Fitting a helical minibinder to FlbD

How can a helical protein recognize a patch of strands and loops where acidic, basic and oily side chains lie close together? The flagellar protein FlbD from Alicyclobacillus poses this problem to our 89-residue minibinder. Every structure and outcome here is a computer prediction, and nothing is measured.

The target, possibly one domain of the protein: MIRVTRLKGSELWLNPLLVETIEATPDTVITMANGHKYVVVEDPGVITSKLIDIYRQIGLTRAVVQQEDRP

The starting binder, our first lead: SKREIRELLKYLRRLRRIFRKRDPKDFKEMRRLIKELKRVAKSPENIMKVERLIERIQFYIKDPSPSRRVVVLERLEDFIEDLEAKLAQ

FlbD offers Glu23, Val29, Thr31, Lys37 and Val39 on strands, and Leu7, Lys8, Thr25, Pro26 and Asp27 on loops. The binder answers with Arg56 and Phe59 on helix 3, and residues 66 to 82 on helix 4. Throughout, residues numbered below 40 are the target's and higher ones are the binder's. A script picks the mutations, and each mutant is made from the current lead and compared with it.

Problem: R56H/E81K would impair predicted recognition of FlbD. True?

Solution: True, and severely, with no reliable bound arrangement emerging. In the lead, Arg56 rests against Pro26 and forms a salt bridge with Asp27, while Glu81 pairs with Lys8. Histidine is shorter and mostly neutral, and Lys81 brings like charges together, so both ends of the interface probably suffer.

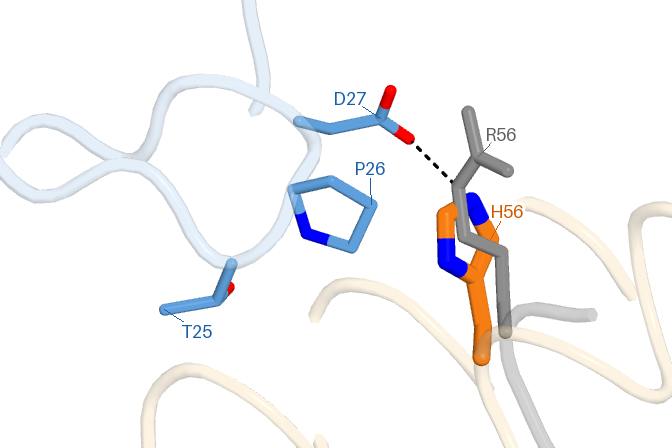
R56H near Thr25, Pro26 and Asp27, with the old side chain gray, the new one orange and target residues blue. Each close-up shows one of several predicted models, with close polar atoms joined by dashes; the text follows the consensus of the predictions, so the two can differ.

Problem: Is V70I/V71R worth synthesizing for tighter binding?

Solution: No, it is predicted to bind far worse, and its placement is uncertain. The lead's Val70 touches Lys37, and Val71 sits against Asp27 and Val39. Arginine might seem to suit Asp27, but this central position may lack room for it.

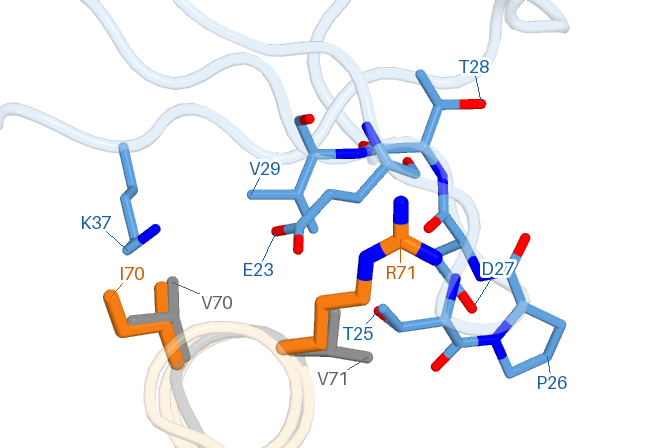
V70I/V71R overlaid on the lead's pose, near Asp27, Val29 and Lys37.

Problem: Does predicted binding go up, down or stay flat after R56I/F59M/V71F/D78L?

Solution: Far down, with no dependable docking. Ile56 cannot form a salt bridge with Asp27, Met59 removes the aromatic ring beside Pro26, Phe71 adds central bulk, and Leu78 takes a negative charge away from Lys8. Any of these could be responsible.

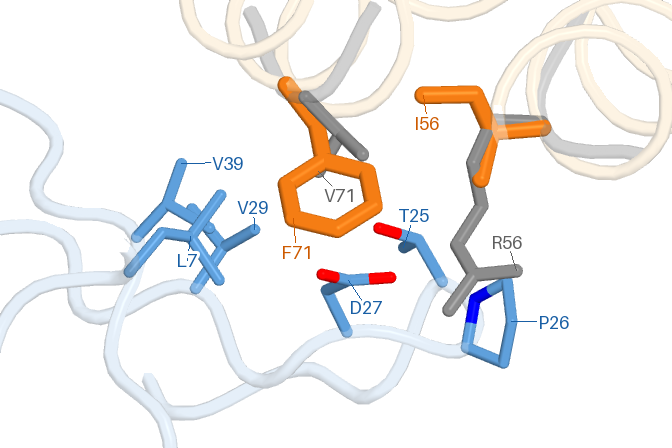
R56I and V71F overlaid on the lead's pose, near Pro26, Asp27 and Val39.

Problem: What is the verdict on R56I/V70A/R75Y/E81R?

Solution: Strongly detrimental in the prediction, which settles on no clear complex. Arg75, which also touches Leu7, shares Asp27 with Arg56, and both charges disappear. Ala70 offers Lys37 less surface, while Arg81 would be expected to repel Lys8.

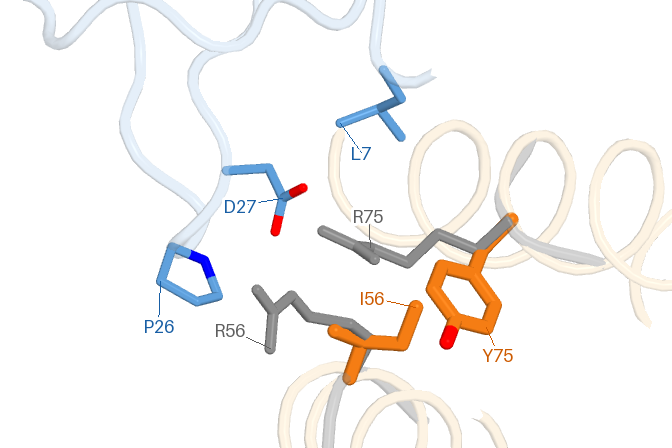
R56I and R75Y overlaid on the lead's pose, near Leu7, Pro26 and Asp27.

Problem: Is R56K/S67K a stronger or weaker binder than the current lead?

Solution: Much weaker, we predict, and it cannot be placed with confidence. Lys56 keeps the charge, though not arginine's forked tip. Ser67 hydrogen bonds to Glu23 and Lys37 beside Val29, and a long lysine there may crowd the site and repel Lys37.

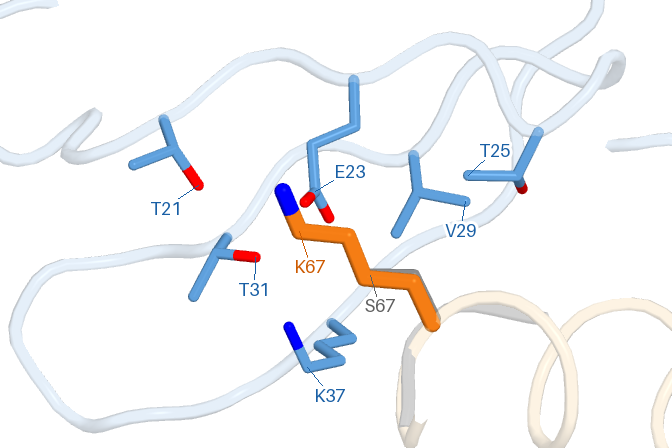
S67K overlaid on the lead's pose, near Glu23, Val29 and Lys37.

Problem: V71Y/R75I would impair modelled recognition. True?

Solution: True, by a wide margin, leaving the binding mode unresolved. Tyrosine is a large substitute for the valine between Asp27 and Val39. Ile75 could suit oily Leu7 but gives up the salt bridge to Asp27.

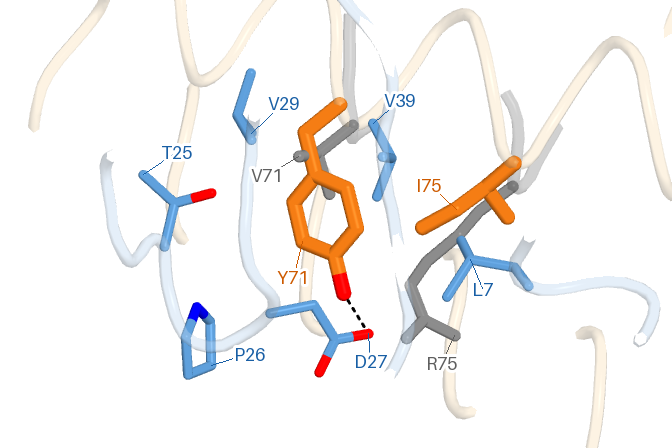
V71Y/R75I near Leu7, Asp27 and Val39.

Problem: Would K49Q/E74I be worth making for tighter binding?

Solution: Yes, predicted binding improves, and this becomes the current lead. Glu74 lay against Leu7 and Val39, whereas Ile74 touches only Val39. Removing a charge from an oily patch plausibly helps. Position 49, on helix 3, has no lasting contact before or after, though its contribution cannot be excluded.

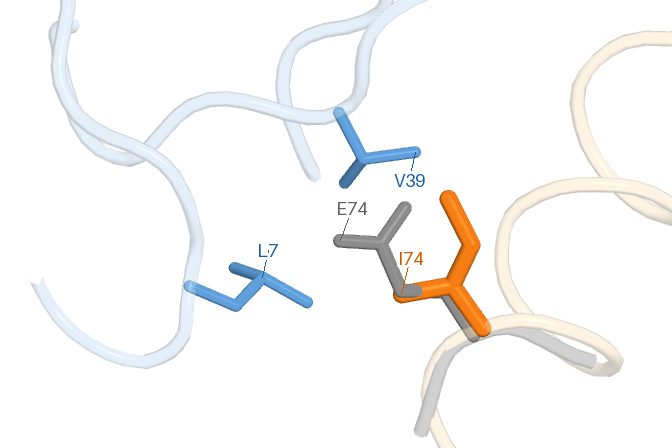
E74I beside Leu7 and Val39.

Problem: Up, down or flat for predicted binding after S67T/I74E?

Solution: Sharply down. Thr67 keeps the hydrogen bond to Glu23 and the contact with Val29, but loses the bond to Lys37, perhaps because its extra methyl group reorients the hydroxyl. Glu74 also returns its charge to Leu7 and Val39, so the blame may be shared.

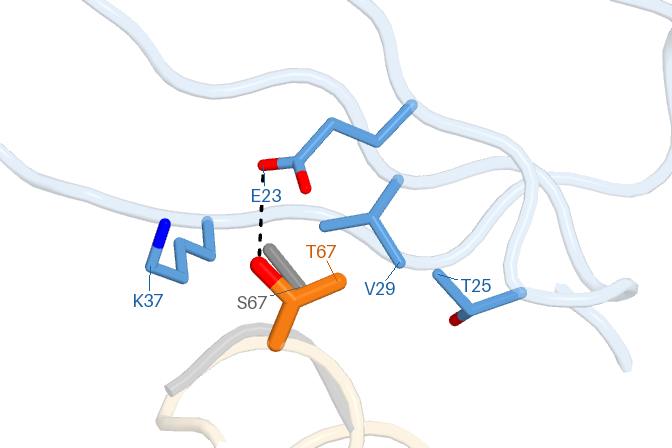
S67T near Glu23, Val29 and Lys37.

Problem: How should we judge F59M/S67I/I74V/D82E?

Solution: Very detrimental, says the model, which finds no convincing fit. Ile67 cannot make serine's side-chain hydrogen bonds, a likely cost. The other mutations are milder, replacing the ring at Pro26, trimming the contact with Val39 and lengthening an acid that pairs with Lys8.

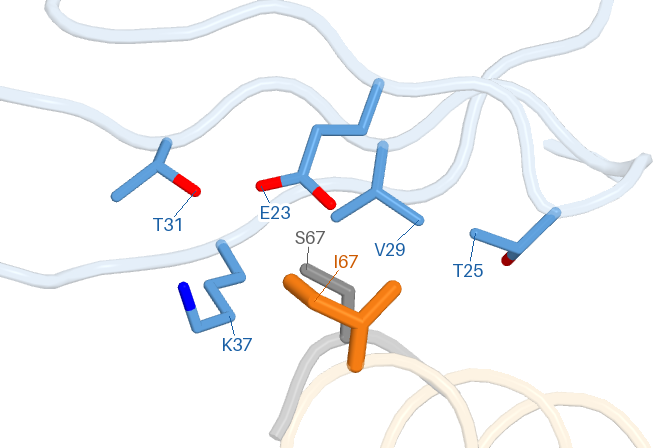
S67I near Glu23, Val29 and Lys37.

Problem: Is E45Y/R68N/R75Y/E81D stronger or weaker than the current lead?

Solution: Far weaker in the prediction, with no trustworthy orientation. Glu45 has no regular target partner, but Arg68 touches Thr25. Tyr75 forfeits a salt bridge to Asp27, and the shorter Asp81 may struggle to reach Lys8.

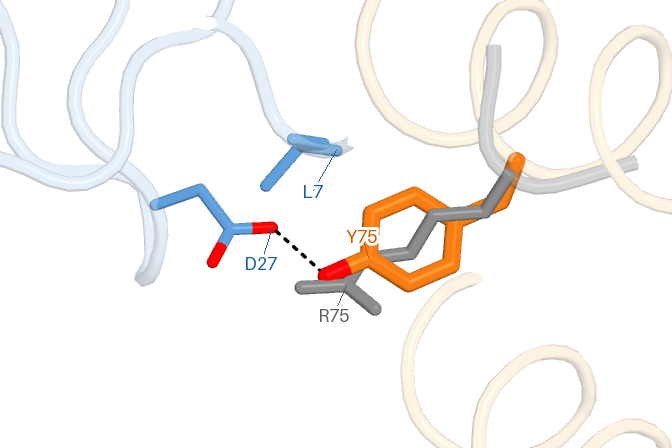
R75Y beside Leu7 and Asp27.

Problem: S67N/I74T would impair predicted recognition. True?

Solution: Not true; recognition improves, and both mutations enter the current lead. Like serine, Asn67 hydrogen bonds to Glu23 and Lys37 and touches Val29. Its amide carries a donor and an acceptor, which may suit these opposite charges. Thr74 keeps isoleucine's branching and its contact with Val39. With the partners unchanged, the contacts alone do not explain the gain.

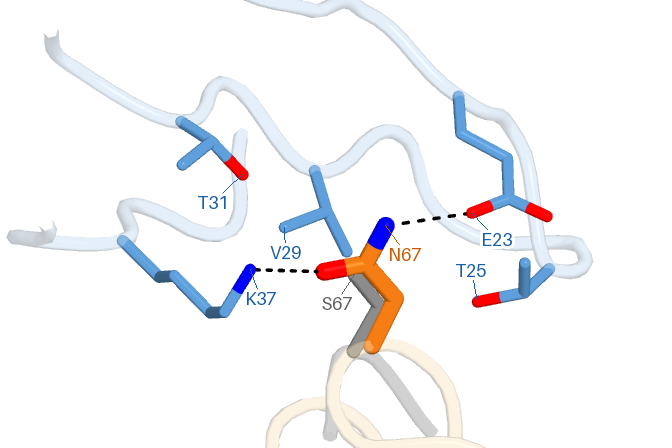
S67N near Glu23, Val29 and Lys37.

Problem: Does N67H/V70A merit synthesis as a tighter binder?

Solution: No, it is expected to bind much worse, and no firm complex appears. Histidine can hydrogen bond, but its ring may fit poorly between Glu23 and Lys37. Ala70 shrinks a side chain that touches both Val29 and Lys37 in this lead.

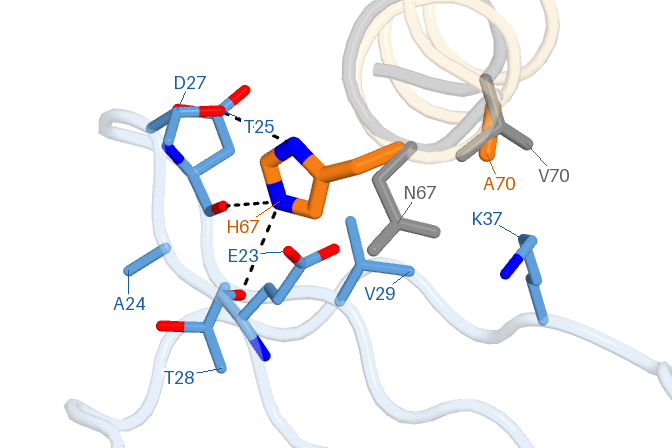
N67H/V70A near Glu23, Val29 and Lys37.

Problem: Which way does predicted binding move after R56E/E81Q?

Solution: Steeply down, with the docking left in doubt. Glu56 puts an acid where arginine paired with Asp27, probably turning attraction into repulsion. Gln81 keeps glutamate's shape without the charge that attracts Lys8.

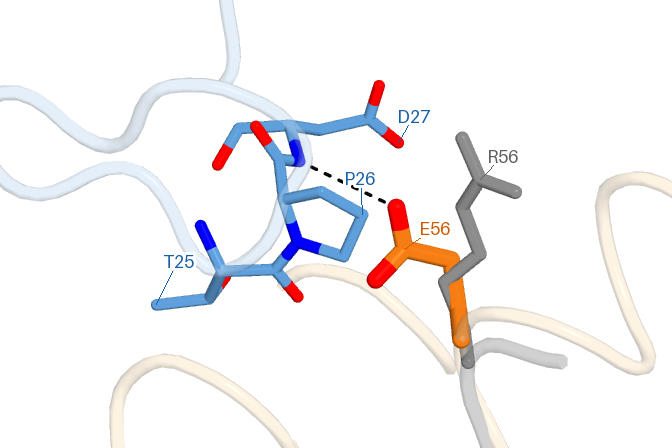
R56E near Thr25, Pro26 and Asp27.

Problem: Your verdict on N67D/R68E?

Solution: Highly detrimental to computed binding, and no credible arrangement results. Aspartate resembles asparagine in size, but it cannot donate a hydrogen bond to Glu23 and should repel it. Glu68 replaces the arginine at Thr25 and adds more negative charge nearby.

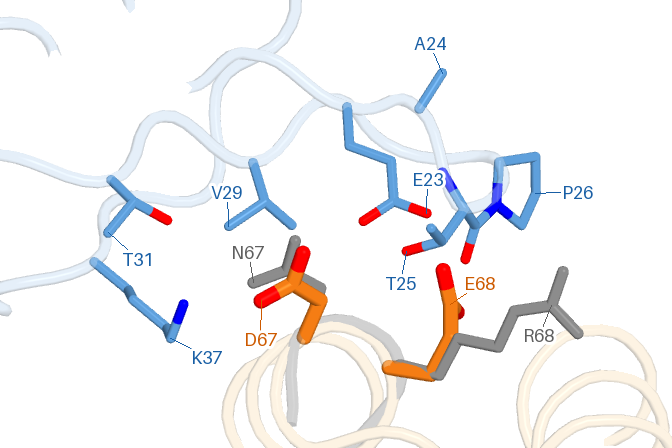
N67D/R68E overlaid on the lead's pose, near Glu23, Thr25 and Lys37.

Problem: Is R52L/I57T/D63R/P66E a stronger or weaker binder than the current lead?

Solution: Stronger, by prediction, so all four mutations are carried forward. Pro66 only grazes Lys37, whereas Glu66 lies against it. Opposite charges may help, although no salt bridge appears. Positions 52 and 57 on helix 3 and loop position 63 have no persistent target contact before or after. They could act indirectly, so Glu66 cannot take sole credit.

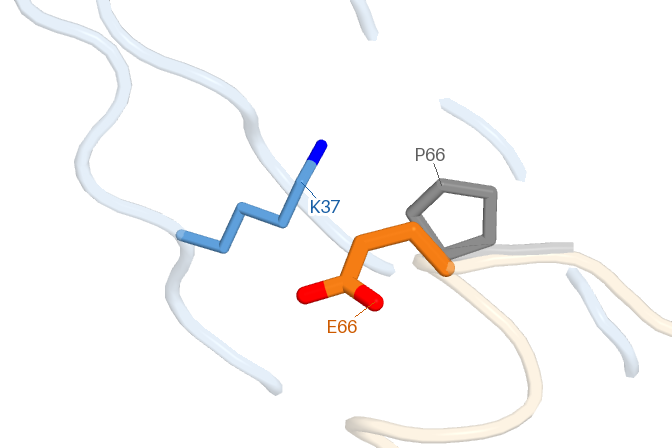
P66E beside Lys37.

Problem: R56Y/F59Y/E66W/D78W would impair predicted recognition. True?

Solution: True, greatly, and the model cannot seat the binder reliably. Aromatic rings replace the charges facing Asp27, Lys37 and Lys8, probably trading attraction for crowding. Tyr59 adds a hydroxyl to the ring that meets Thr25 and Pro26 in this lead.

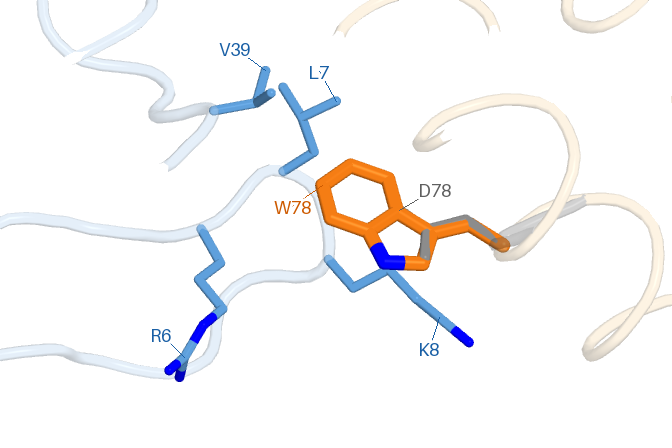
D78W overlaid on the lead's pose, near Leu7, Lys8 and Val39.

Problem: Should we synthesize N67A/T74S for tighter binding?

Solution: No, its predicted binding is far poorer. Ala67 still touches Val29 but loses the hydrogen bonds to Glu23 and Lys37, while Ser74 still reaches Val39. The missing bonds are the likelier cause, though threonine's lost methyl group may also matter.

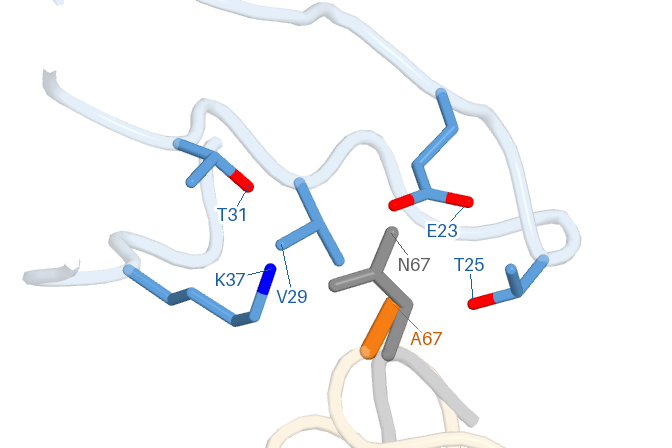
N67A near Glu23, Val29 and Lys37.

Problem: Does modelled binding rise, fall or hold after R56H/D82Q?

Solution: It falls a long way. His56 hydrogen bonds to Asp27, but the salt bridge and the Pro26 contact are gone. Gln82 loses aspartate's salt bridge to Lys8 and finds no stable partner. Neutral polar groups seem poor substitutes for these charges, at least together.

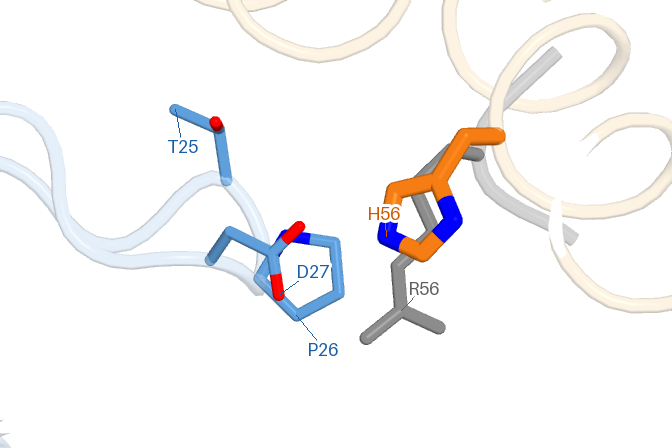
R56H near Thr25, Pro26 and Asp27.

Problem: What is the verdict on R56L/F59L/E66R/D78E?

Solution: Heavily detrimental in the model, with no well-defined complex. The leucines remove the charge facing Asp27 and the ring at Thr25 and Pro26. Arg66 likely repels Lys37, while Glu78 merely lengthens the acid beside Lys8.

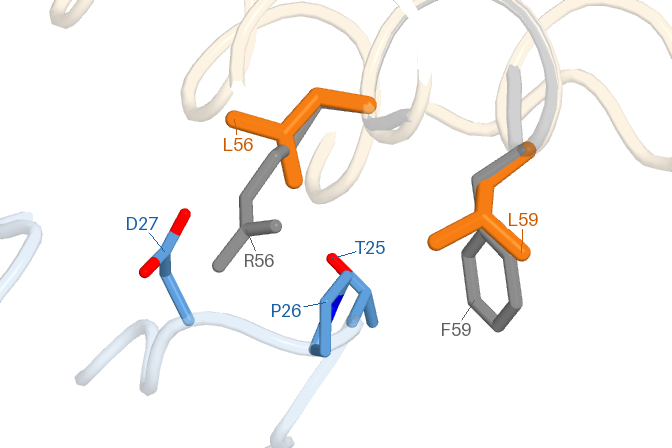
R56L/F59L overlaid on the lead's pose, near Thr25, Pro26 and Asp27.

The best design is therefore the starting binder with K49Q/R52L/I57T/D63R/P66E/S67N/E74T. It is predicted to bind far better than the start, with a confidently modelled interface.

Its sequence: SKREIRELLKYLRRLRRIFRKRDPKDFKEMRRLIKELKRVAKSPENIMQVELLIERTQFYIKRPSENRRVVVLTRLEDFIEDLEAKLAQ

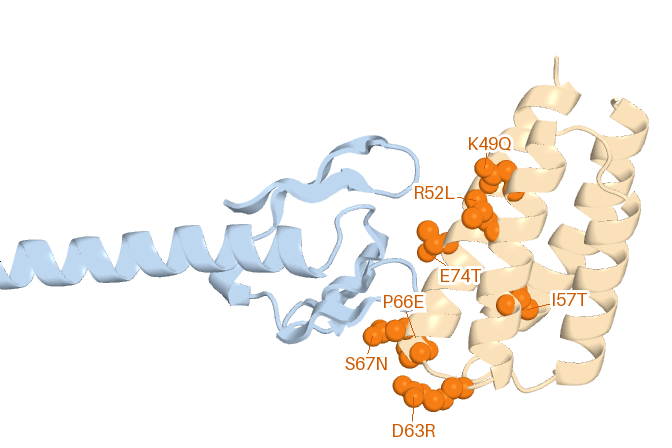
The final complex, with FlbD pale blue, the binder pale orange and side chains that differ from the start as orange spheres.

What, then, does FlbD want from a binder? Mutations always came in groups, so each preference is an inference. The predictions favor matched charges: Arg56 and Arg75 around the target's Asp27, and Asp78, Glu81 and Asp82 around its Lys8. Position 67 calls for a small, neutral side chain that hydrogen bonds to both Glu23 and Lys37, as serine does and as asparagine does in the best design.

The predictions also favor compact valines at 70 and 71, an uncharged, branched residue such as threonine or isoleucine at 74 against Val39, and Phe59 and Arg68 along the Thr25–Pro26 loop, with Glu66 a plausible aid beside Lys37. They argue against removing or reversing the paired charges, adding bulk at 71, and giving position 67 a side chain that cannot serve both of its charged partners.